The starting design was a 121-residue nanobody that found no reliable placement on its target, a KTSC domain-containing protein from an unclassified Lysobacter. All structures and binding changes described here were computed from predicted interfaces, not measured.

Target sequence: MDLDYREVGTDKSWRLDVHYNGVAIGTIRKSADGLRHEYYHGVGNDFAYAYSKTDLDDLKSLLAVRLARTALITSGLMI

Starting nanobody: EVQLVESGGGLVQPGRSLTLSCAASGFTVSDNSMTWYRQAPGKQRELVAFINSESTRYADSVKGRFTISRDNAKNSIYLQMNSLRPEDTALYYCAAIIETDSGGGLREIYWGQGTQVTVSS

A model of the two together, with the target as the first chain:
């Protein structure tokens, strides 16, 4: 599995662009209070996060597990 | 068990309309955030529409053409798609975002199997 995180912006506009095998799949942003990291799944999504954790590394670990499960389902639908 | 079953997809001509349905079981639709995503071949999954108890939100590409709605009695959500374009061609997924940590902000996303929408002349 090849998850890649590309940091974009600073402070209020900070985000990590999440790529799976070179393809952009979502973003990680900070919560409004700055205490959590929230994963927003899908292109164009800045309003509905699916996962959150206080610790960024914990969120990355969760994404690795959940996205592997999601990729298997999605791959079956390409044919 | 959480289940989401989409229906209503099909082949339509540009400019026409379709209504997608998503029947939910194992949880209450009105208590949770519900979404429609779509995925075209060779592309990543894109959030299209969102509804919760307070608001609706839409991707810029569908604003003014698509409307998400909820029927609490049928435990279902819908996506009314008007003025369809070839670029709306995709597999459309219903998804539920369910809080897993009461008050803690932790959530899990649950997916349906998808319904195909093809817009072609």
């Amino acid at each position: 599995m090849d998850l890649d995180y590309r940091e974009v912006g600073t402070d209020k506009s900070w985000r990590l662009d999440v790529h799976y095998n070179g393809v952009a799949i979502g973003t990680i942003r900070k919560s409004a209070d700055g205490l959590r990291h929230e994963y927003y799944h899908g292109v164009g999504n800045d309003f509905a996060y699916a996962y959150s954790k206080t610790d960024l590394d914990d969120l990355k670990s969760l994404l690795a597990v959940r996205l592997a499960r999601t990729a298997l389902i999605t791959s079956g639908l390409m044919i | 068990e959480v289940q989401l079953v989409e229906s209503g997809g099909g082949l339509v001509q540009p400019g026409r309309s379709l209504t997608l349905s998503c029947a939910a079981s194992g949880f209450t639709v009105s208590d949770n955030s519900m979404t429609w995503y779509r995925q075209a071949p060779g592309k990543q999954r894109e959030l299209v529409a969102f509804i919760n108890s307070e608001s609706t939100r839409y991707a810029d590409s569908v604003k003014g053409r698509f409307t998400i709605s909820r029927d609490n009695a049928k435990n279902s959500i819908y996506l009314q798609m008007n003025s369809l374009r070839p670029e709306d061609t995709a597999l459309y997924y219903c998804a539920a975002i369910i809080e897993t940590d009461s008050g803690g902000g932790l959530r899990e996303i649950y997916w349906g199997q998808g319904t195909q929408v093809t817009v072609s002349s």

Residues were numbered sequentially along each chain, not by an antibody scheme, and all changes were in the binder.

Round 1 combined p.Arg57Trp in CDR2 with p.Ile97Val and p.Arg107Val in CDR3, a probable impairment of binding. Two positive charges gave way to hydrophobic side chains, and position 97 lost a methyl group. Neither design had a dependable pose, so contacts could not explain the result.

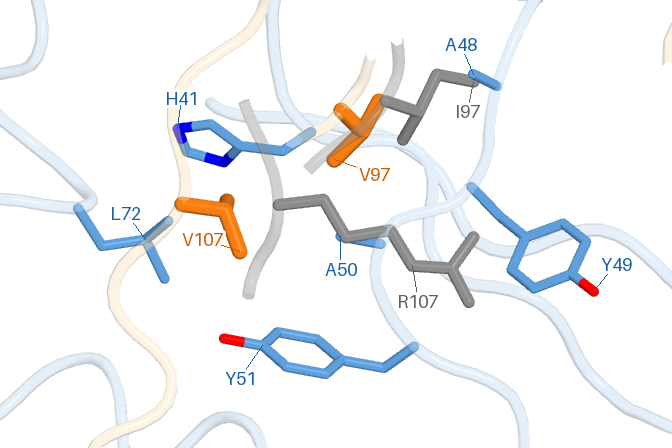
The p.Arg107Val and p.Ile97Val changes are shown with target Tyr49, Ala50 and Tyr51, with old side chains gray, new ones orange and target residues blue. Here and below, any dashes link polar atoms that lie close in one sampled model; the text counts only contacts that most of the models share.

In round 2, the variant carrying p.Ile97Val, p.Leu106Ser and p.Glu108Arg showed reduced predicted binding. It trimmed two hydrophobic CDR3 side chains and reversed a negative charge. Its placement stayed uncertain, leaving the cause open.

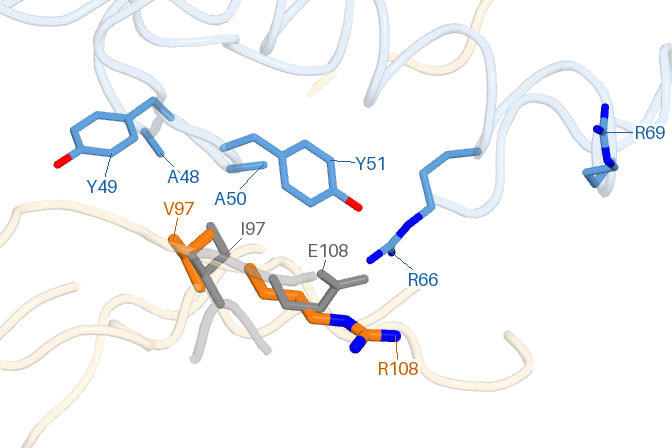
The p.Glu108Arg and p.Ile97Val changes are shown with target Tyr49, Tyr51, Arg66 and Arg69.

Round 3 set p.Gly105Leu and p.Glu108Arg against the running best, still the starting design, and the prediction was worse. The recurrence of the charge reversal suggested that arginine suited position 108 poorly, but it was never tested alone and no trustworthy pose emerged.

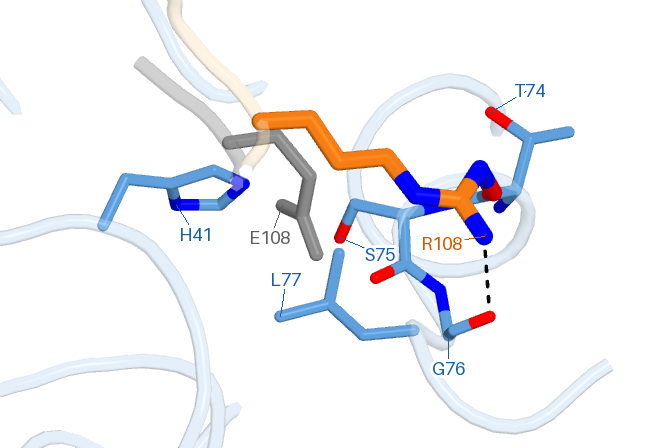
The p.Glu108Arg change is shown with target His41, Ser75 and Leu77.

Following p.Gly104Arg, p.Gly105Asp and p.Leu106Gln in round 4, the target was predicted to be bound better than by the running best. A credible pose appeared, although these CDR3 residues contributed little directly: Arg104 had no consistent partner, while Asp105 and Gln106 only grazed target Lys53 and Ser52, respectively. Replacing two flexible glycines may have restrained the loop, but the contacts themselves did not account for the gain. All three changes were carried forward.

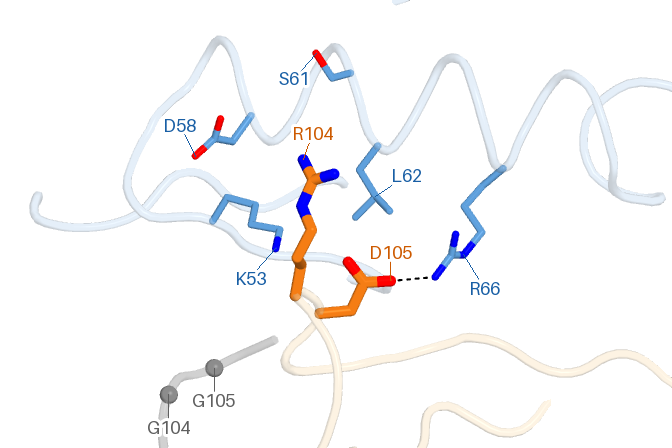
The p.Gly105Asp and p.Gly104Arg changes are shown with target Lys53, Asp58 and Leu62.

Round 5 introduced p.Asp105Gly and p.Gln106Asp, giving a large predicted improvement. The restored Gly105 merely brushed target Arg36. Asp106, where glutamine had hardly reached the surface, formed salt bridges with target Arg36 and Lys53, lay against that lysine and hydrogen-bonded to the backbone of target Thr54. A short acidic side chain plausibly suited this basic site, though the glycine's flexibility may also have helped.

The pose shifted as well. In the binder's framework, Gln44 moved from target Val23 to Leu77, and Tyr37 lost its contacts with target His41. Binder Arg45 gained a backbone hydrogen bond to that histidine and rested on target Met78. This variant became the running best.

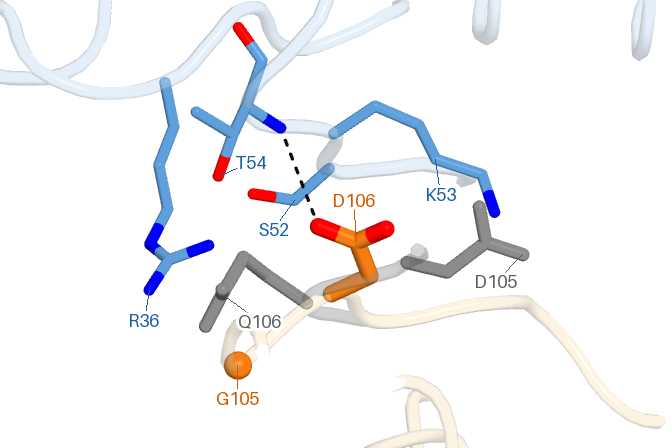
The p.Gln106Asp and p.Asp105Gly changes are shown with target Arg36, Ser52, Lys53 and Thr54.

The round 6 variant, with p.Phe50Tyr, p.Ile97Phe and p.Ile109Leu, showed greatly reduced binding in the model. In the running best, Phe50 of CDR2 lay against target Phe47 and Ala48, and Ile97 against target Tyr49 and Ala50. Binder Ile109 covered target Ala50 and Tyr51 and shared a backbone hydrogen bond with that alanine. The variant could not be placed reliably, suggesting that shape mattered along this stretch as well as hydrophobicity.

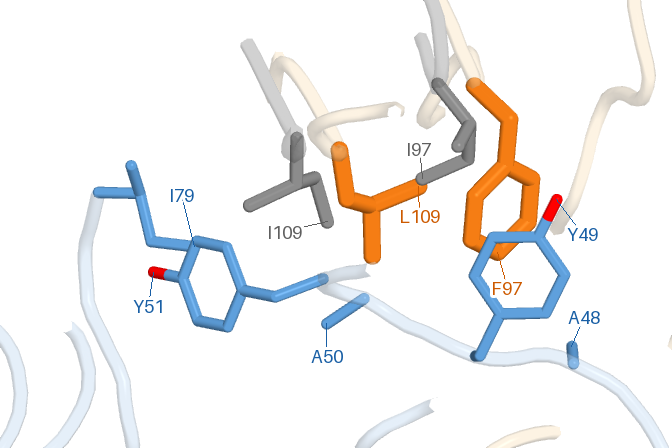
The p.Ile109Leu and p.Ile97Phe changes are shown with target Tyr49, Ala50 and Tyr51.

Round 7 compared p.Ile97Trp and p.Arg104Leu with the running best, and the computed result was far worse. Binder Arg104 had formed a salt bridge with target Asp58 and bonded through its backbone to target Arg36, whereas leucine only skimmed target Lys53. Trp97 kept contact with target Ala50 but not Tyr49. The binder shifted, regaining the hydrogen bond from its Tyr37 but losing other framework contacts with target His41, Ala48 and Leu77. Lost charge, added bulk or both could have been responsible.

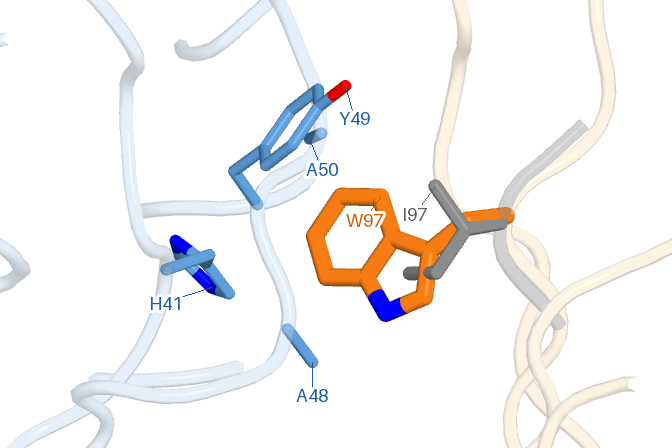
The p.Ile97Trp change is shown with target His41, Ala48, Tyr49 and Ala50.

After p.Tyr58Gln, p.Arg104Trp and p.Asp106Trp in round 8, the target was expected to be bound far less well, and no clear pose remained. Binder Tyr58 had made only glancing contact with target Phe47. The tryptophans seemed the likelier cause, since neutral rings could not replace the salt bridges to target Asp58, Arg36 and Lys53.

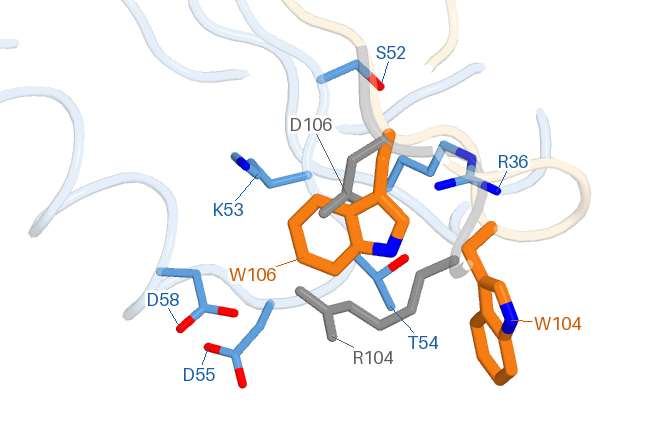
The p.Asp106Trp and p.Arg104Trp changes are shown with target Arg36, Lys53 and Asp58.

Round 9 brought p.Arg57Phe, p.Tyr58Met and p.Asp106Asn, a severe predicted impairment that left the placement unresolved. Asparagine is about the size of aspartate but uncharged, so the result was consistent with a need for charge at position 106. However, binder Arg57 had rested on target Phe47, and the CDR2 changes may have shared the blame.

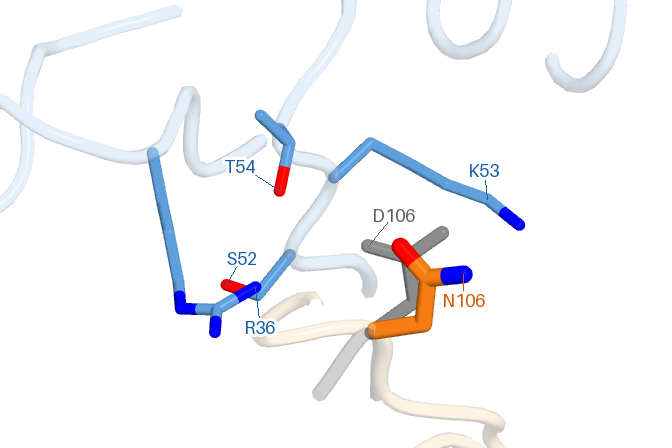
The p.Asp106Asn change is shown with target Arg36, Lys53 and Thr54.

The p.Ile97Phe and p.Asp106Tyr variant of round 10 showed sharply reduced predicted binding and had no settled pose. Aromatic rings replaced both the branched side chain beside target Tyr49 and Ala50 and the carboxylate that joined target Arg36 and Lys53. Crowding and lost charge pairing were both plausible causes.

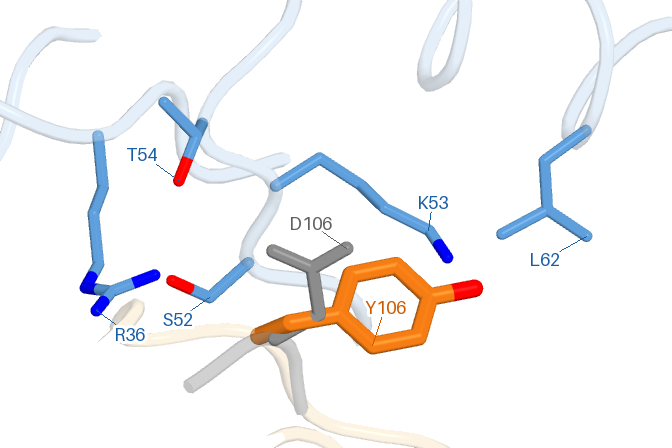
The p.Asp106Tyr change is shown with target Arg36, Lys53 and Leu62.

In round 11, p.Asn52Asp, p.Ile97Asn and p.Ile109Tyr were modelled as far worse than the running best, with no dependable placement. Binder Asn52 in CDR2 had lacked a stable partner, whereas the two isoleucines had covered target Tyr49 through Tyr51. A polar amide and a larger ring probably fitted that surface less well.

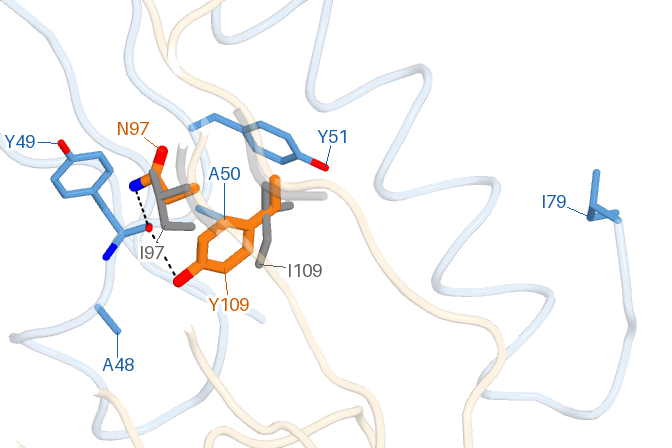
The p.Ile109Tyr and p.Ile97Asn changes are shown with target Tyr49, Ala50, Tyr51 and Ile79.

Following p.Phe50Glu, p.Ile97Leu and p.Arg104His in round 12, the target was predicted to be bound worse than by the running best. Leu97 preserved the packing on target Tyr49 and Ala50, but Glu50 scarcely reached target Phe47 and Ala48. His104 kept the backbone bond to target Arg36 without the salt bridge to Asp58, and binder Asp106 lost its bridge to that arginine. New contacts from binder Gln44 to target Ala24, and from Asp106 and Arg107 to target Ser52, apparently did not make up for these losses.

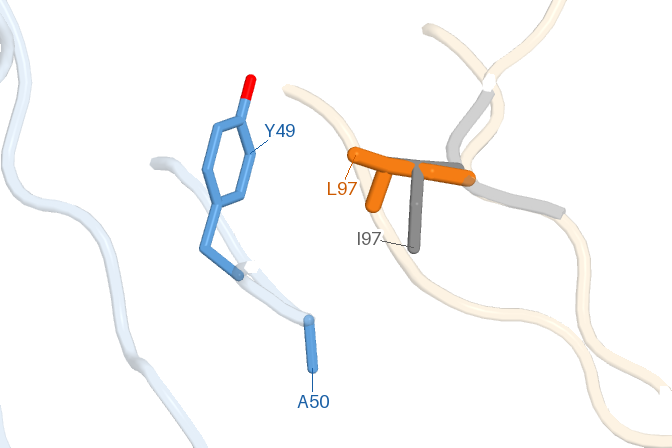
The p.Ile97Leu change is shown with target Tyr49 and Ala50.

Round 13 applied p.Phe50Leu, p.Ile97Lys and p.Arg107Thr, a large computed impairment with no reliable pose. Binder Arg107 had lain against target Tyr49 and paired its backbone with target Ser52. Threonine could in principle keep that bond but offered less reach. The lost ring at position 50 and the new charge at 97 may also have disturbed the packing.

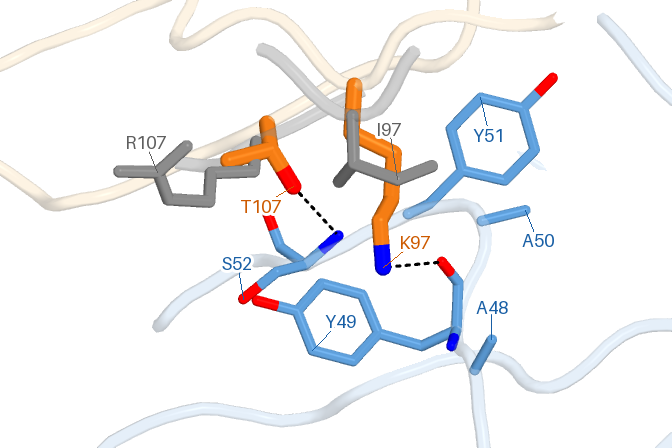
The p.Arg107Thr and p.Ile97Lys changes are shown with target Tyr49, Ala50 and Ser52.

In round 14, the variant with p.Phe50Asp, p.Asp106Arg and p.Arg107Phe showed much weaker modelled binding and could not be positioned with confidence. In the earlier pose, Arg106 would have faced like charges on target Arg36 and Lys53, and Asp50 would have met the nonpolar target Phe47 and Ala48. Either mismatch could have contributed, as could altered packing at position 107.

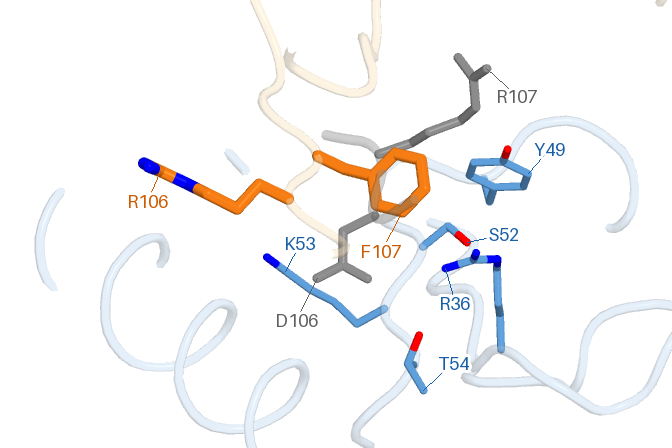
The p.Arg107Phe and p.Asp106Arg changes are shown with target Arg36, Tyr49 and Lys53.

Round 15 tested p.Ile97Gly, p.Arg104Ile and p.Asp106Ile against the running best, and the prediction was far worse. Glycine left no side chain to meet target Tyr49 and Ala50, and the isoleucines could form no salt bridges. Removing these anchors together probably explained why no firm pose was found.

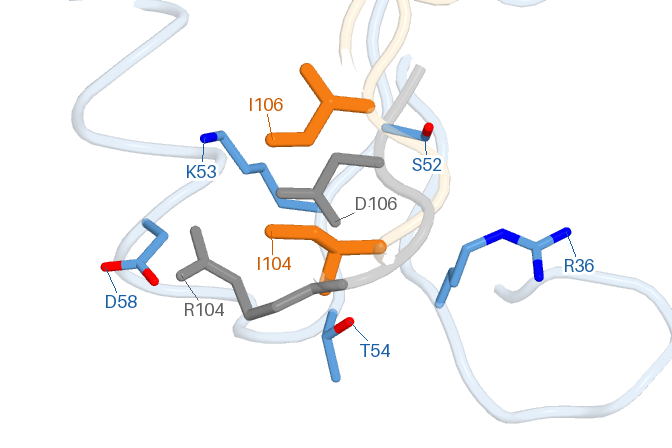
The p.Asp106Ile and p.Arg104Ile changes are shown with target Arg36, Lys53 and Asp58.

After p.Gly105Tyr, p.Asp106Trp and p.Ile109Asp in round 16, the target was expected to be bound much more weakly, and the placement was again uncertain. Large rings replaced the compact glycine and aspartate near target Arg36, while a charge replaced the hydrophobic contact with target Ala50 and Tyr51. Each was a plausible liability, but their effects could not be separated.

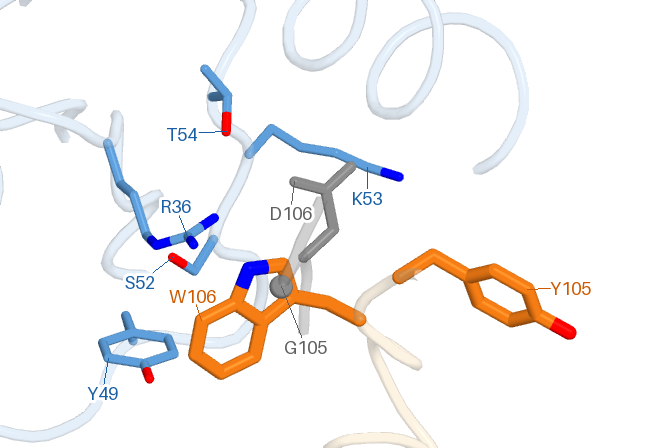
The p.Asp106Trp and p.Gly105Tyr changes are shown with target Arg36, Ser52 and Lys53.

The best design overall came from round 5. It differed from the start only by p.Gly104Arg and p.Leu106Asp, yet had a confidently modelled interface and far better predicted binding.

Final nanobody: EVQLVESGGGLVQPGRSLTLSCAASGFTVSDNSMTWYRQAPGKQRELVAFINSESTRYADSVKGRFTISRDNAKNSIYLQMNSLRPEDTALYYCAAIIETDSGRGDREIYWGQGTQVTVSS

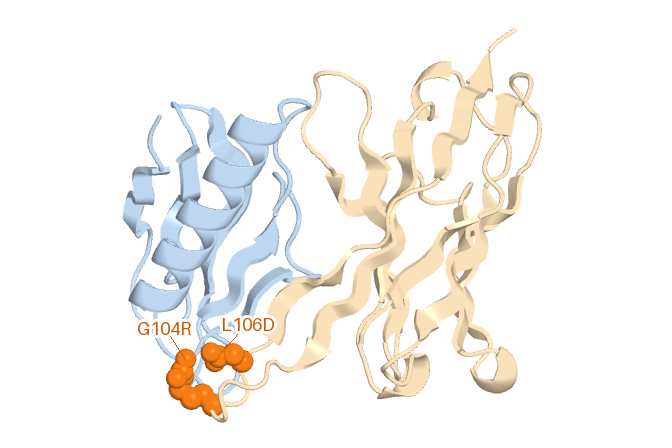
The final complex is shown with the target pale blue, the binder pale orange and the side chains that differ from the start as orange spheres.

The predictions favored a CDR3 that matched the target's charges: aspartate at 106 for target Arg36 and Lys53, arginine at 104 for target Asp58, and glutamate at 108 for target Lys53 and Arg66. Beside these, binder Arg107 and Ile109 paired their backbones with the target strand at Ser52 and Ala50, and position 105 remained a glycine. The target stretch from Phe47 to Tyr51 was best served by aliphatic side chains at 97 and 109 and phenylalanine at 50, supported by binder Leu47 and Arg57. Framework Gln44, Arg45 and Trp111 held the target's tail from Leu77 to Ile79.

The predictions disfavored variants that removed the charge at 104 or 106, put aromatic or polar side chains at 97 or 109, or replaced Phe50. Because every round combined changes, these preferences were inferred from the pattern of outcomes and contacts and were not established for any single position.